User: The target is a chitin-binding type-4 domain-containing protein from Mortierellaceae.

Target sequence: MLPQHKKLMLRNRWSLVLASSLMVATFLHHVNAHVTMIYPLPRGHPANPNAEFLDHDCTNAPLYDGCAGGRKIFPCGNYPPDKQITQTFEAGQIVNVRFASSEFGLPGQPTPLPTSDQARHSGGLCEFSLSYDQGKTFGVFARYHKSCPDLLYEWPVKLPDNLPSCDNCIFAWSWTGAVGAVPEYYMSCADIKITGKVPQGGLPPEVASTSLRLANMPGYPYDYYPGDGFGNMKGTGPSPEELDANMRGATGGPDPNSPPLQRRRRSLDSKNRGVDRRDGRRAI

Starting minibinder: MTQEEKRELFEFFVEATKDVLPPEGMVDLYLIIKADLSEEEVRQRLIEHFKNYGVEDLIKYVEN

Structure prediction before any mutation:
């Protein structure tokens, strides 16, 4: 099964793990407390055996972050496509998305709820999108609000039933955080195949016309998206309502690209400035 | 284990399993190695993981 040469080298290295630790003690002080999608396997991630480029340090960083010196640009963090595509889903399949950080991401981890930081920033808006054109356009097919992401949960998202097959499409997760020192935008992209009901075609019109909410990047508005208020600690996972909606192939929750519901609650600070104008703005 | 030791160990197992583990198995392999667990706990979880996927040859490596 293994090449004979590799077996011998790696076997010896495994047996000598403690000896190696004396030579590398200085590498560990830069822990990024950020979140990446880890399933489906994303571009650039060490867990992805098909990754063309391995980024051991910055896959969990937001786009345009200093971790990667600004290299991670929209879309997909400027990671190259995978060397080959081995992740295949069927149209209408539920994809159970998983997240990781430098310290978390192990489902069912037996440690007591850790005091360590999930880096989930009270959640915010998670969008799940597809690209059939190598990242030129993305169509949103699922959303989770408030508590997403949370590393202790799987996040089910149902692929549309009416997708055409694609041999090389992108499954993307993107996230607008709820809190932090600055407003952040995260994106992870997995290269996948989809087995559809028809052999070819583009995204269905309803998916293709559902745009990503772009924020917190050069050229876009900077604002937080409402979260669940639990900071970096465990949240509540998928709400029952959003879970039910996504399992039926709906996006759940409000459309963040509709006319603004408000980035913040209705100007709470405006009340301290005194004027409550009951002037008929009750009409939606 | 240090982060570099974890990286080297993971790179070995990725190469050894890329043709037999599905994506879900690669995720769990990564998370087991990255976990802040003792070497013995990591070893036991790797044994269970490889048993679950029928990667018997690697169980020997982990046990010794």
């Amino acid at each position: 099964m293994l090449p004979q040469h590799k077996k011998l080298m790696l076997r010896n290295r495994w047996s000598l793990v403690l000896a190696s630790s004396l030579m590398v003690a200085t590498f560990l002080h830069h822990v990024n407390a950020h979140v990446t999608m880890i399933y489906p396997l994303p571009r650039g991630h060490p867990a992805n055996p098909n990754a063309e480029f391995l980024d051991h340090d910055c896959t969990n960083a937001p786009l345009y972050d200093g971790c990667a010196g600004g290299r991670k640009i929209f879309p997909c963090g400027n990671y190259p496509p995978d060397k080959q595509i081995t992740q295949t889903f069927e149209a209408g399949q539920i994809v159970n998305v998983r997240f990781a950080s430098s310290e978390f991401g192990l489902p069912g981890q037996p440690t007591p709820l850790p005091t360590s930081d999930q880096a989930r920033h009270s959640g915010g808006l998670c969008e799940f999108s597809l690209s059939y054109d190598q990242g030129k356009t993305f169509g949103v097919f699922a959303r989770y609000h408030k508590s997403c992401p949370d590393l202790l949960y799987e996040w089910p998202v149902k692929l549309p039933d009416n997708l055409p097959s694609c041999d090389n499409c992108i499954f993307a997760w993107s996230w607008t955080g709820a809190v932090g020192a600055v407003p952040e935008y995260y994106m992870s992209c997995a290269d996948i195949k989809i087995t559809g009901k028809v052999p070819q075609g583009g995204l269905p019109p309803e998916v293709a016309s559902t745009s990503l909410r772009l924020a917190n990047m050069p050229g876009y508005p900077y604002d937080y998206y409402p979260g669940d208020g639990f900071g970096n600690m465990k949240g509540t996972g998928p709400s029952p309502e959003e879970l039910d909606a996504n399992m039926r192939g709906a996006t759940g929750g409000p459309d963040p690209n509709s006319p603004p519901l408000q980035r913040r609650r209705r100007s709470l600070d405006s009340k301290n400035r005194g004027v409550d104008r009951r002037d008929g703005r009750r009409a939606i | 284990m240090t982060q570099e030791e974890k990286r080297e160990l993971f790179e070995f197992f990725v190469e050894a399993t890329k043709d037999v583990l599905p994506p879900e198995g690669m995720v769990d392999l990564y998370l087991i190695i990255k976990a802040d667990l003792s070497e013995e706990e990591v070893r036991q979880r790797l044994i269970e993981h490889f048993k679950n996927y029928g990667v018997e040859d690697l169980i020997k490596y982990v046990e010794n």

Model: Every structure and binding outcome discussed here is a computer prediction, not a measurement.

User: Binder T2, in a loop, rests against target V24. Where does T2N stand against the starting design in predicted binding?

Model: Level with it, so the starting design remains the current lead. The binder shifts and the asparagine finds no steady partner, which suggests the V24 contact matters little.

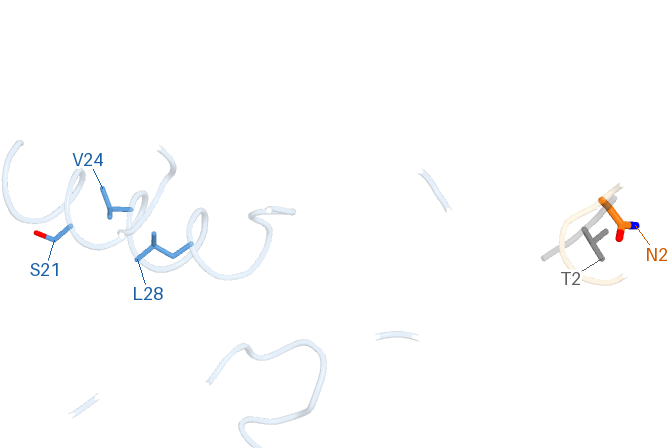
T2N near target S21, V24 and L28, with the old side chain gray, the new one orange and target residues blue. Throughout, dashed lines are the polar contacts of just the one model drawn; some don't hold up in repeat predictions, and the text doesn't count them.

User: Binder M26, in helix 2, lies against target P49. What happens with M26Q?

Model: Predicted binding stays level. Glutamine has a similar reach and still meets P49, which may be enough here. In the shifted pose, binder Y61 trades target K7 for a hydrogen bond to the target's P3 backbone, and binder R45 loses its bond to target Q109.

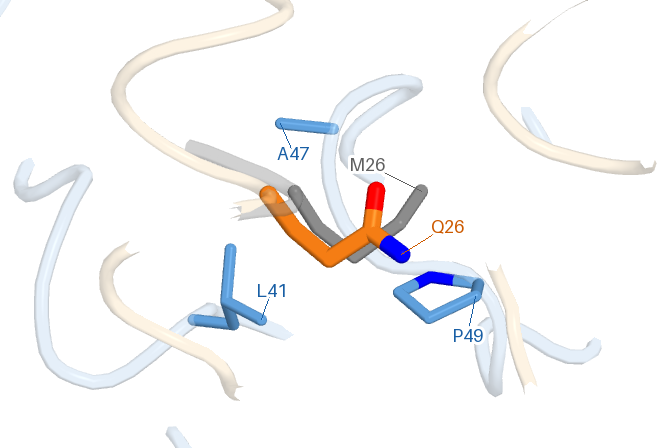
M26Q beside target L41, A47 and P49.

User: Binder E4, in helix 1, has no steady target contact. Should E4L go into affinity maturation?

Model: It is optional, as modelled binding seems unaffected. Leucine finds no lasting partner either, so its nonpolar surface probably goes unused.

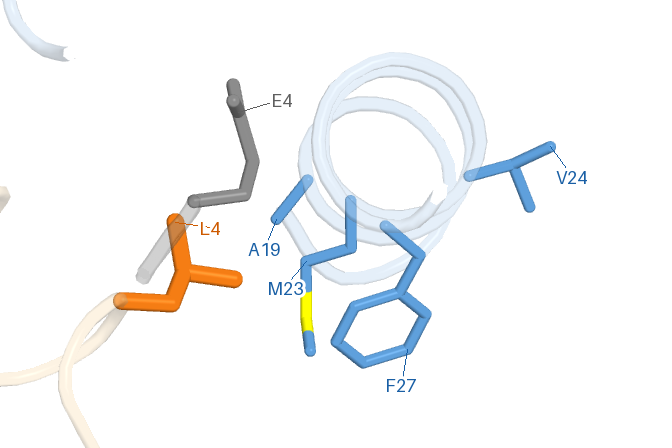
E4L with target A19, M23, V24 and F27.

User: Binder R45, in helix 3, hydrogen-bonds to target Q109. Can I order R45P without worrying about losing binding?

Model: Yes, binding is expected to hold steady. The hydrogen bond disappears and the pose moves, so that bond looks dispensable. Proline often disrupts helices, but no net penalty shows here.

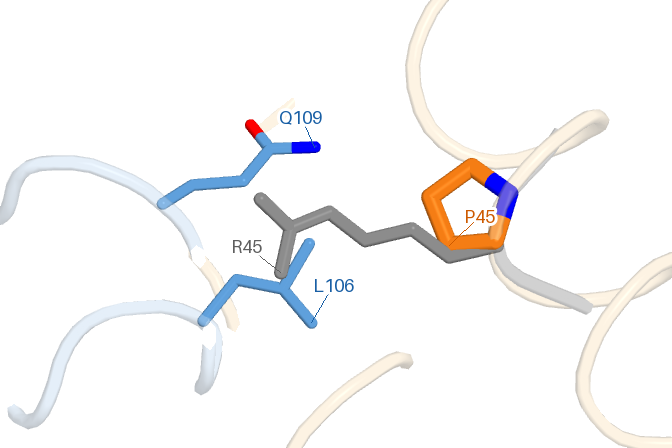
R45P near target L106 and Q109, with the old binder laid onto the new pose.

User: Binder Y30, in helix 2, sits against target I38, H45 and A47. Is Y30H predicted to bind better or worse than the current lead?

Model: Far worse in the prediction, so tyrosine stays. The variant cannot be placed reliably on the target. Histidine is smaller and more polar, and may fail to cover the patch that tyrosine spans.

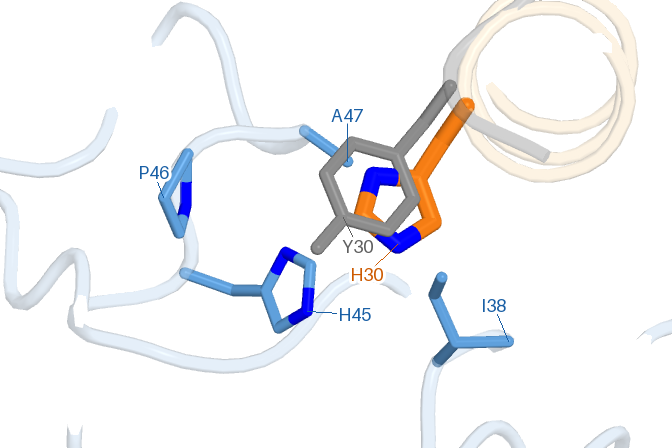
Y30H with target I38, H45, P46 and A47.

User: Returning to binder R45 and its hydrogen bond to target Q109, where does R45K stand?

Model: Level with the current lead in computed binding. Lysine only grazes Q109, while binder R7 gains a salt bridge to target D57 and binder F12 leaves target L2. As with proline, giving up the arginine seems to cost little.

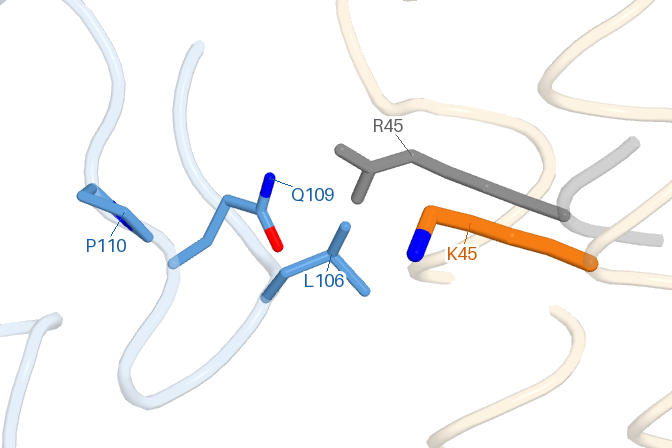
R45K beside target L106, Q109 and P110.

User: Binder E5, in helix 1, touches target V17. What happens when the binder carries E5M?

Model: Modelled binding probably stays level. Methionine just brushes target L18. As the pose adjusts, binder R7 pairs with target D57 and binder V27 meets target R98, but these additions bring no evident net benefit.

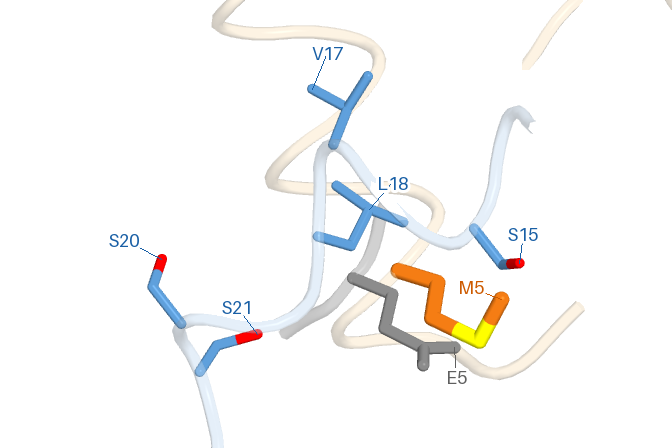
E5M near target V17, L18 and S21.

User: Should Y30M go into affinity maturation? It replaces the binder ring lying against target I38, H45 and A47.

Model: No, it sharply undermines predicted binding, and no trustworthy pose emerges. Methionine is hydrophobic but flexible, so nonpolar character alone seems unable to replace tyrosine's broad, rigid ring.

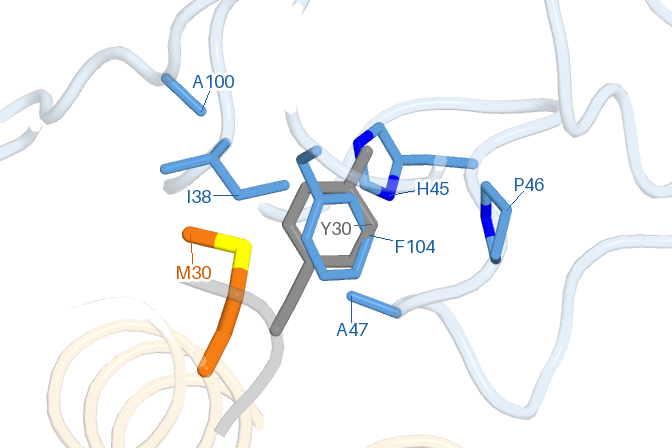
Y30M among target I38, H45, P46, A47, A100 and F104.

User: Can I order E4H without losing binding, given that binder E4 has no steady partner?

Model: Yes, computed binding holds steady. Histidine reaches target V24, while binder R45 loses its bond to target Q109. With leucine also neutral, position 4 appears to have little influence whether or not it touches the target.

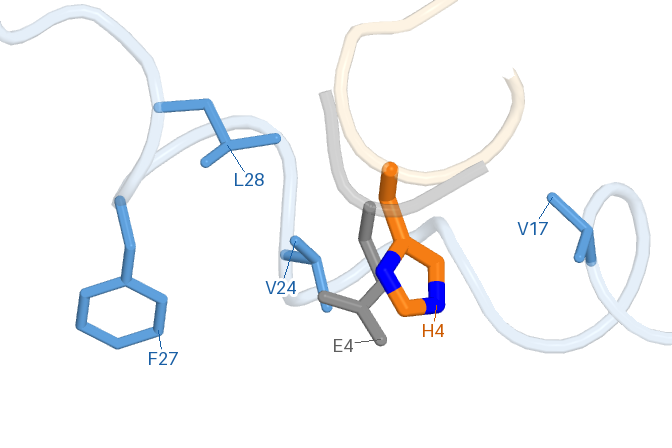
E4H with target V17, V24, F27 and L28.

User: T2L changes the binder loop residue that touches target V24. Is predicted binding better or worse?

Model: Neither, it is predicted to be about the same. Leucine might seem a natural partner for valine, but the pose shifts and it makes no lasting contact. Like asparagine, it suggests this position contributes little.

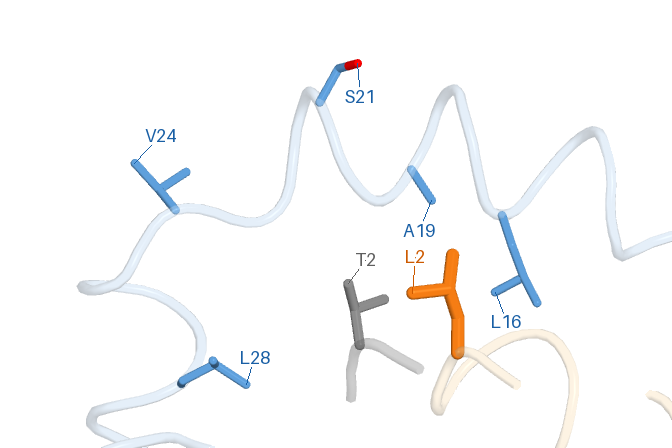
T2L near target L16, A19, S21, V24 and L28.

User: Binder Y61, in helix 4, leans on target L2 and K7. Where does Y61L stand relative to the current lead?

Model: Level in modelled binding. Leucine lies against target K7, L10 and R11. Contact with L10 and the nonpolar stems of the charged residues may make up for the missing ring.

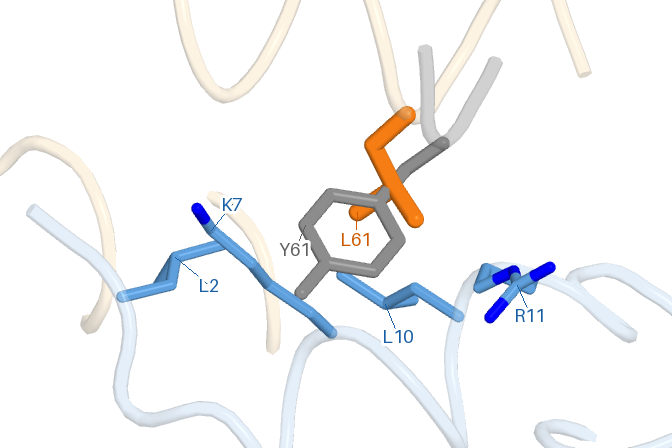
Y61L beside target L2, K7, L10 and R11.

User: What happens with Y30D, at the binder position contacting target I38, H45 and A47?

Model: Predicted binding deteriorates greatly, leaving no dependable pose from which to read contacts. Aspartate is probably too short to span the patch, and its charge would be costly to bury against a largely nonpolar surface.

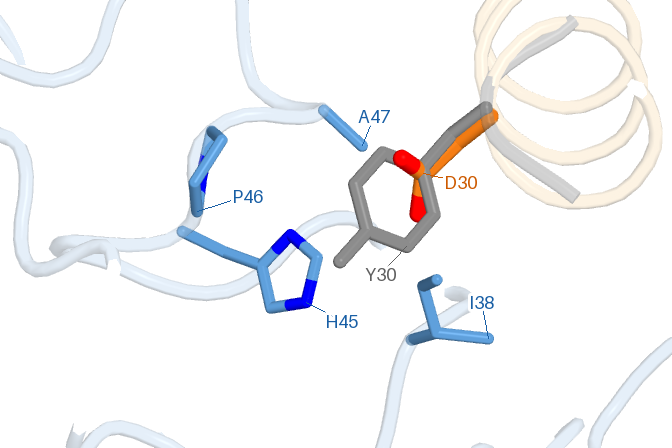
Y30D laid onto the earlier design's pose, with target I38, H45, P46 and A47.

User: Y61F removes the hydroxyl from the binder tyrosine touching target L2 and K7. Should it go into affinity maturation?

Model: It is optional, since computed binding seems unaffected, and the starting design is still the current lead. Phenylalanine settles against target L10, N12, R13 and W14, and binder E8 gains a hydrogen bond to target S21. This region appears to accept several arrangements equally well.

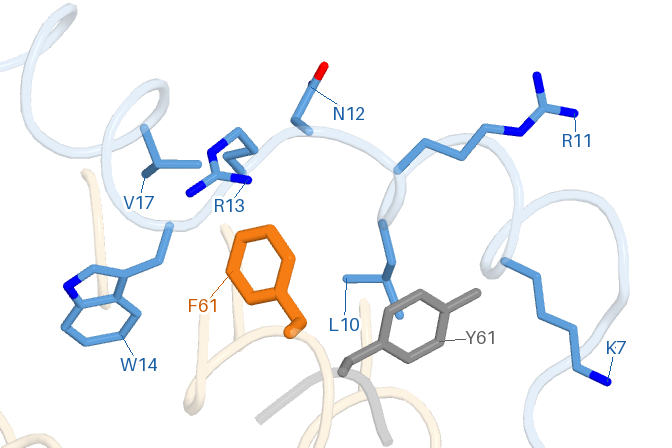
Y61F with target L10, N12, R13 and W14.

User: Binder A16, in helix 1, touches target L2, while binder N52, in helix 3, has no steady contact. Is a variant with both A16K and N52K predicted to bind better or worse?

Model: Far better in the prediction, and it becomes the current lead. Neither lysine holds a steady target contact. The pose shifts, separating binder F12, R45 and Y61 from target L2, Q109 and K7, respectively. The contacts do not explain the gain. Added positive charge or a change in helix stability could contribute, but neither swap can be credited alone.

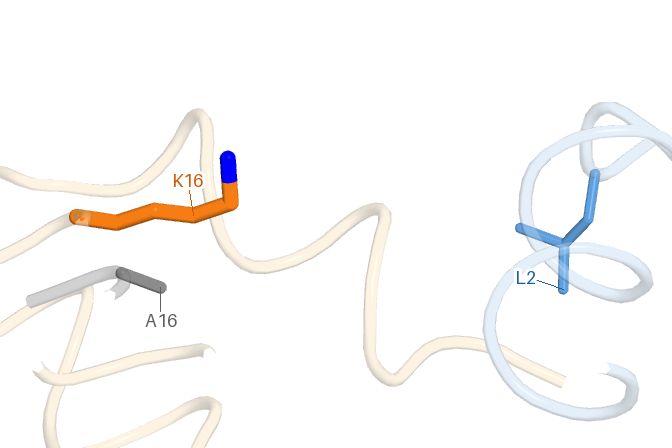
A16K beside target L2.

User: Binder E5 touches target V17, and binder E24, in helix 2, rests on target Y39 and hydrogen-bonds to it. Where does adding E5I and E24Y leave us?

Model: Behind the current lead in predicted binding, so neither swap is kept. Binder I5 has no stable partner. Binder Y24 lies against target Y39 and R98 and bonds to the target's N96 backbone, but the Y39 hydrogen bond is gone, and binder P23 loses target Q87. Removing that bond and a negative charge near R98 may be the cost, though E5I could share the blame.

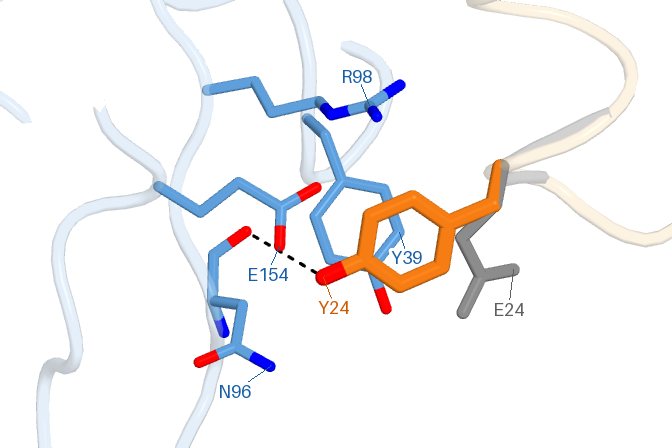
E24Y near target Y39, N96, R98 and E154, with the old binder laid onto the new pose.

User: In the current lead, binder E24 bonds to target Y39, and binder Y30 contacts target I38, H45, P46 and A47. What happens with E24M plus Y30I?

Model: Modelled binding deteriorates severely, with no reliable placement, so both swaps are left out. Losing tyrosine is the likelier cause, given the other position 30 variants, but this pair cannot separate that from losing the glutamate.

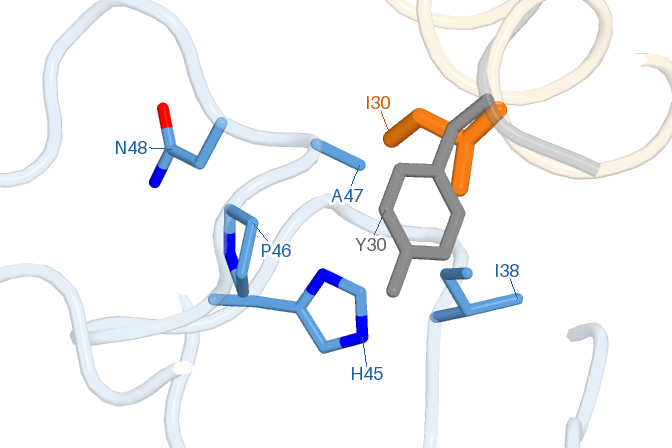
Y30I laid onto the earlier design's pose, with target I38, H45, P46, A47 and N48.

User: Binder F10, in helix 1, presses against target P46 and A47. Should F10H go into affinity maturation?

Model: Yes, it boosts predicted binding and joins the two lysines in the current lead. Histidine only skims P46 and A47, while the pose shifts and binder V14 regains its starting contact with target P49. A smaller, more polar ring may let helix 1 settle more comfortably along this target loop.

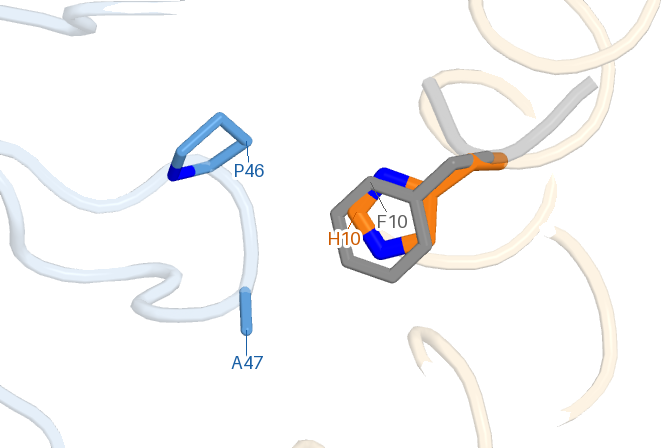
F10H beside target P46 and A47.

User: Which design comes out best overall?

Model: The one carrying F10H, A16K and N52K. It is predicted to bind far better than the start, and its interface is modelled with confidence.

Final sequence: MTQEEKRELHEFFVEKTKDVLPPEGMVDLYLIIKADLSEEEVRQRLIEHFKKYGVEDLIKYVEN

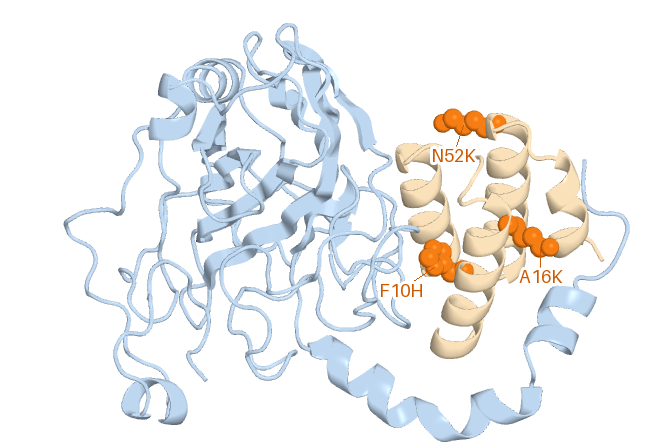
The whole final complex, with the target pale blue, the binder pale orange and the side chains changed by F10H, A16K and N52K as orange spheres.

User: What does this target want from a binder?

Model: The predictions favor an interface centred on binder helix 2, with tyrosine at position 30 covering target I38, H45, P46 and A47. Nonpolar binder residues P23, V27 and L31 together cover target I38, Y39 and L41. Two binder acids add polar links: E24 hydrogen-bonds to target Y39, and D28 forms a salt bridge with target R98. Positions 23, 27, 28 and 31 are never varied, so their roles rest on modelled contacts alone.

Around that core, binder V14, K18 and M26 meet target P49, with glutamine also tolerated at 26, while binder R7 and L37 touch target H56 and T111, respectively. The predictions prefer histidine to phenylalanine at binder position 10, and favor lysines at 16 and 52 as a pair. The swaps tried singly at binder positions 2, 4, 5, 45 and 61 make little difference. What the predictions argue against is combining E5I with E24Y and, above all, replacing Y30 with a smaller or nonaromatic side chain.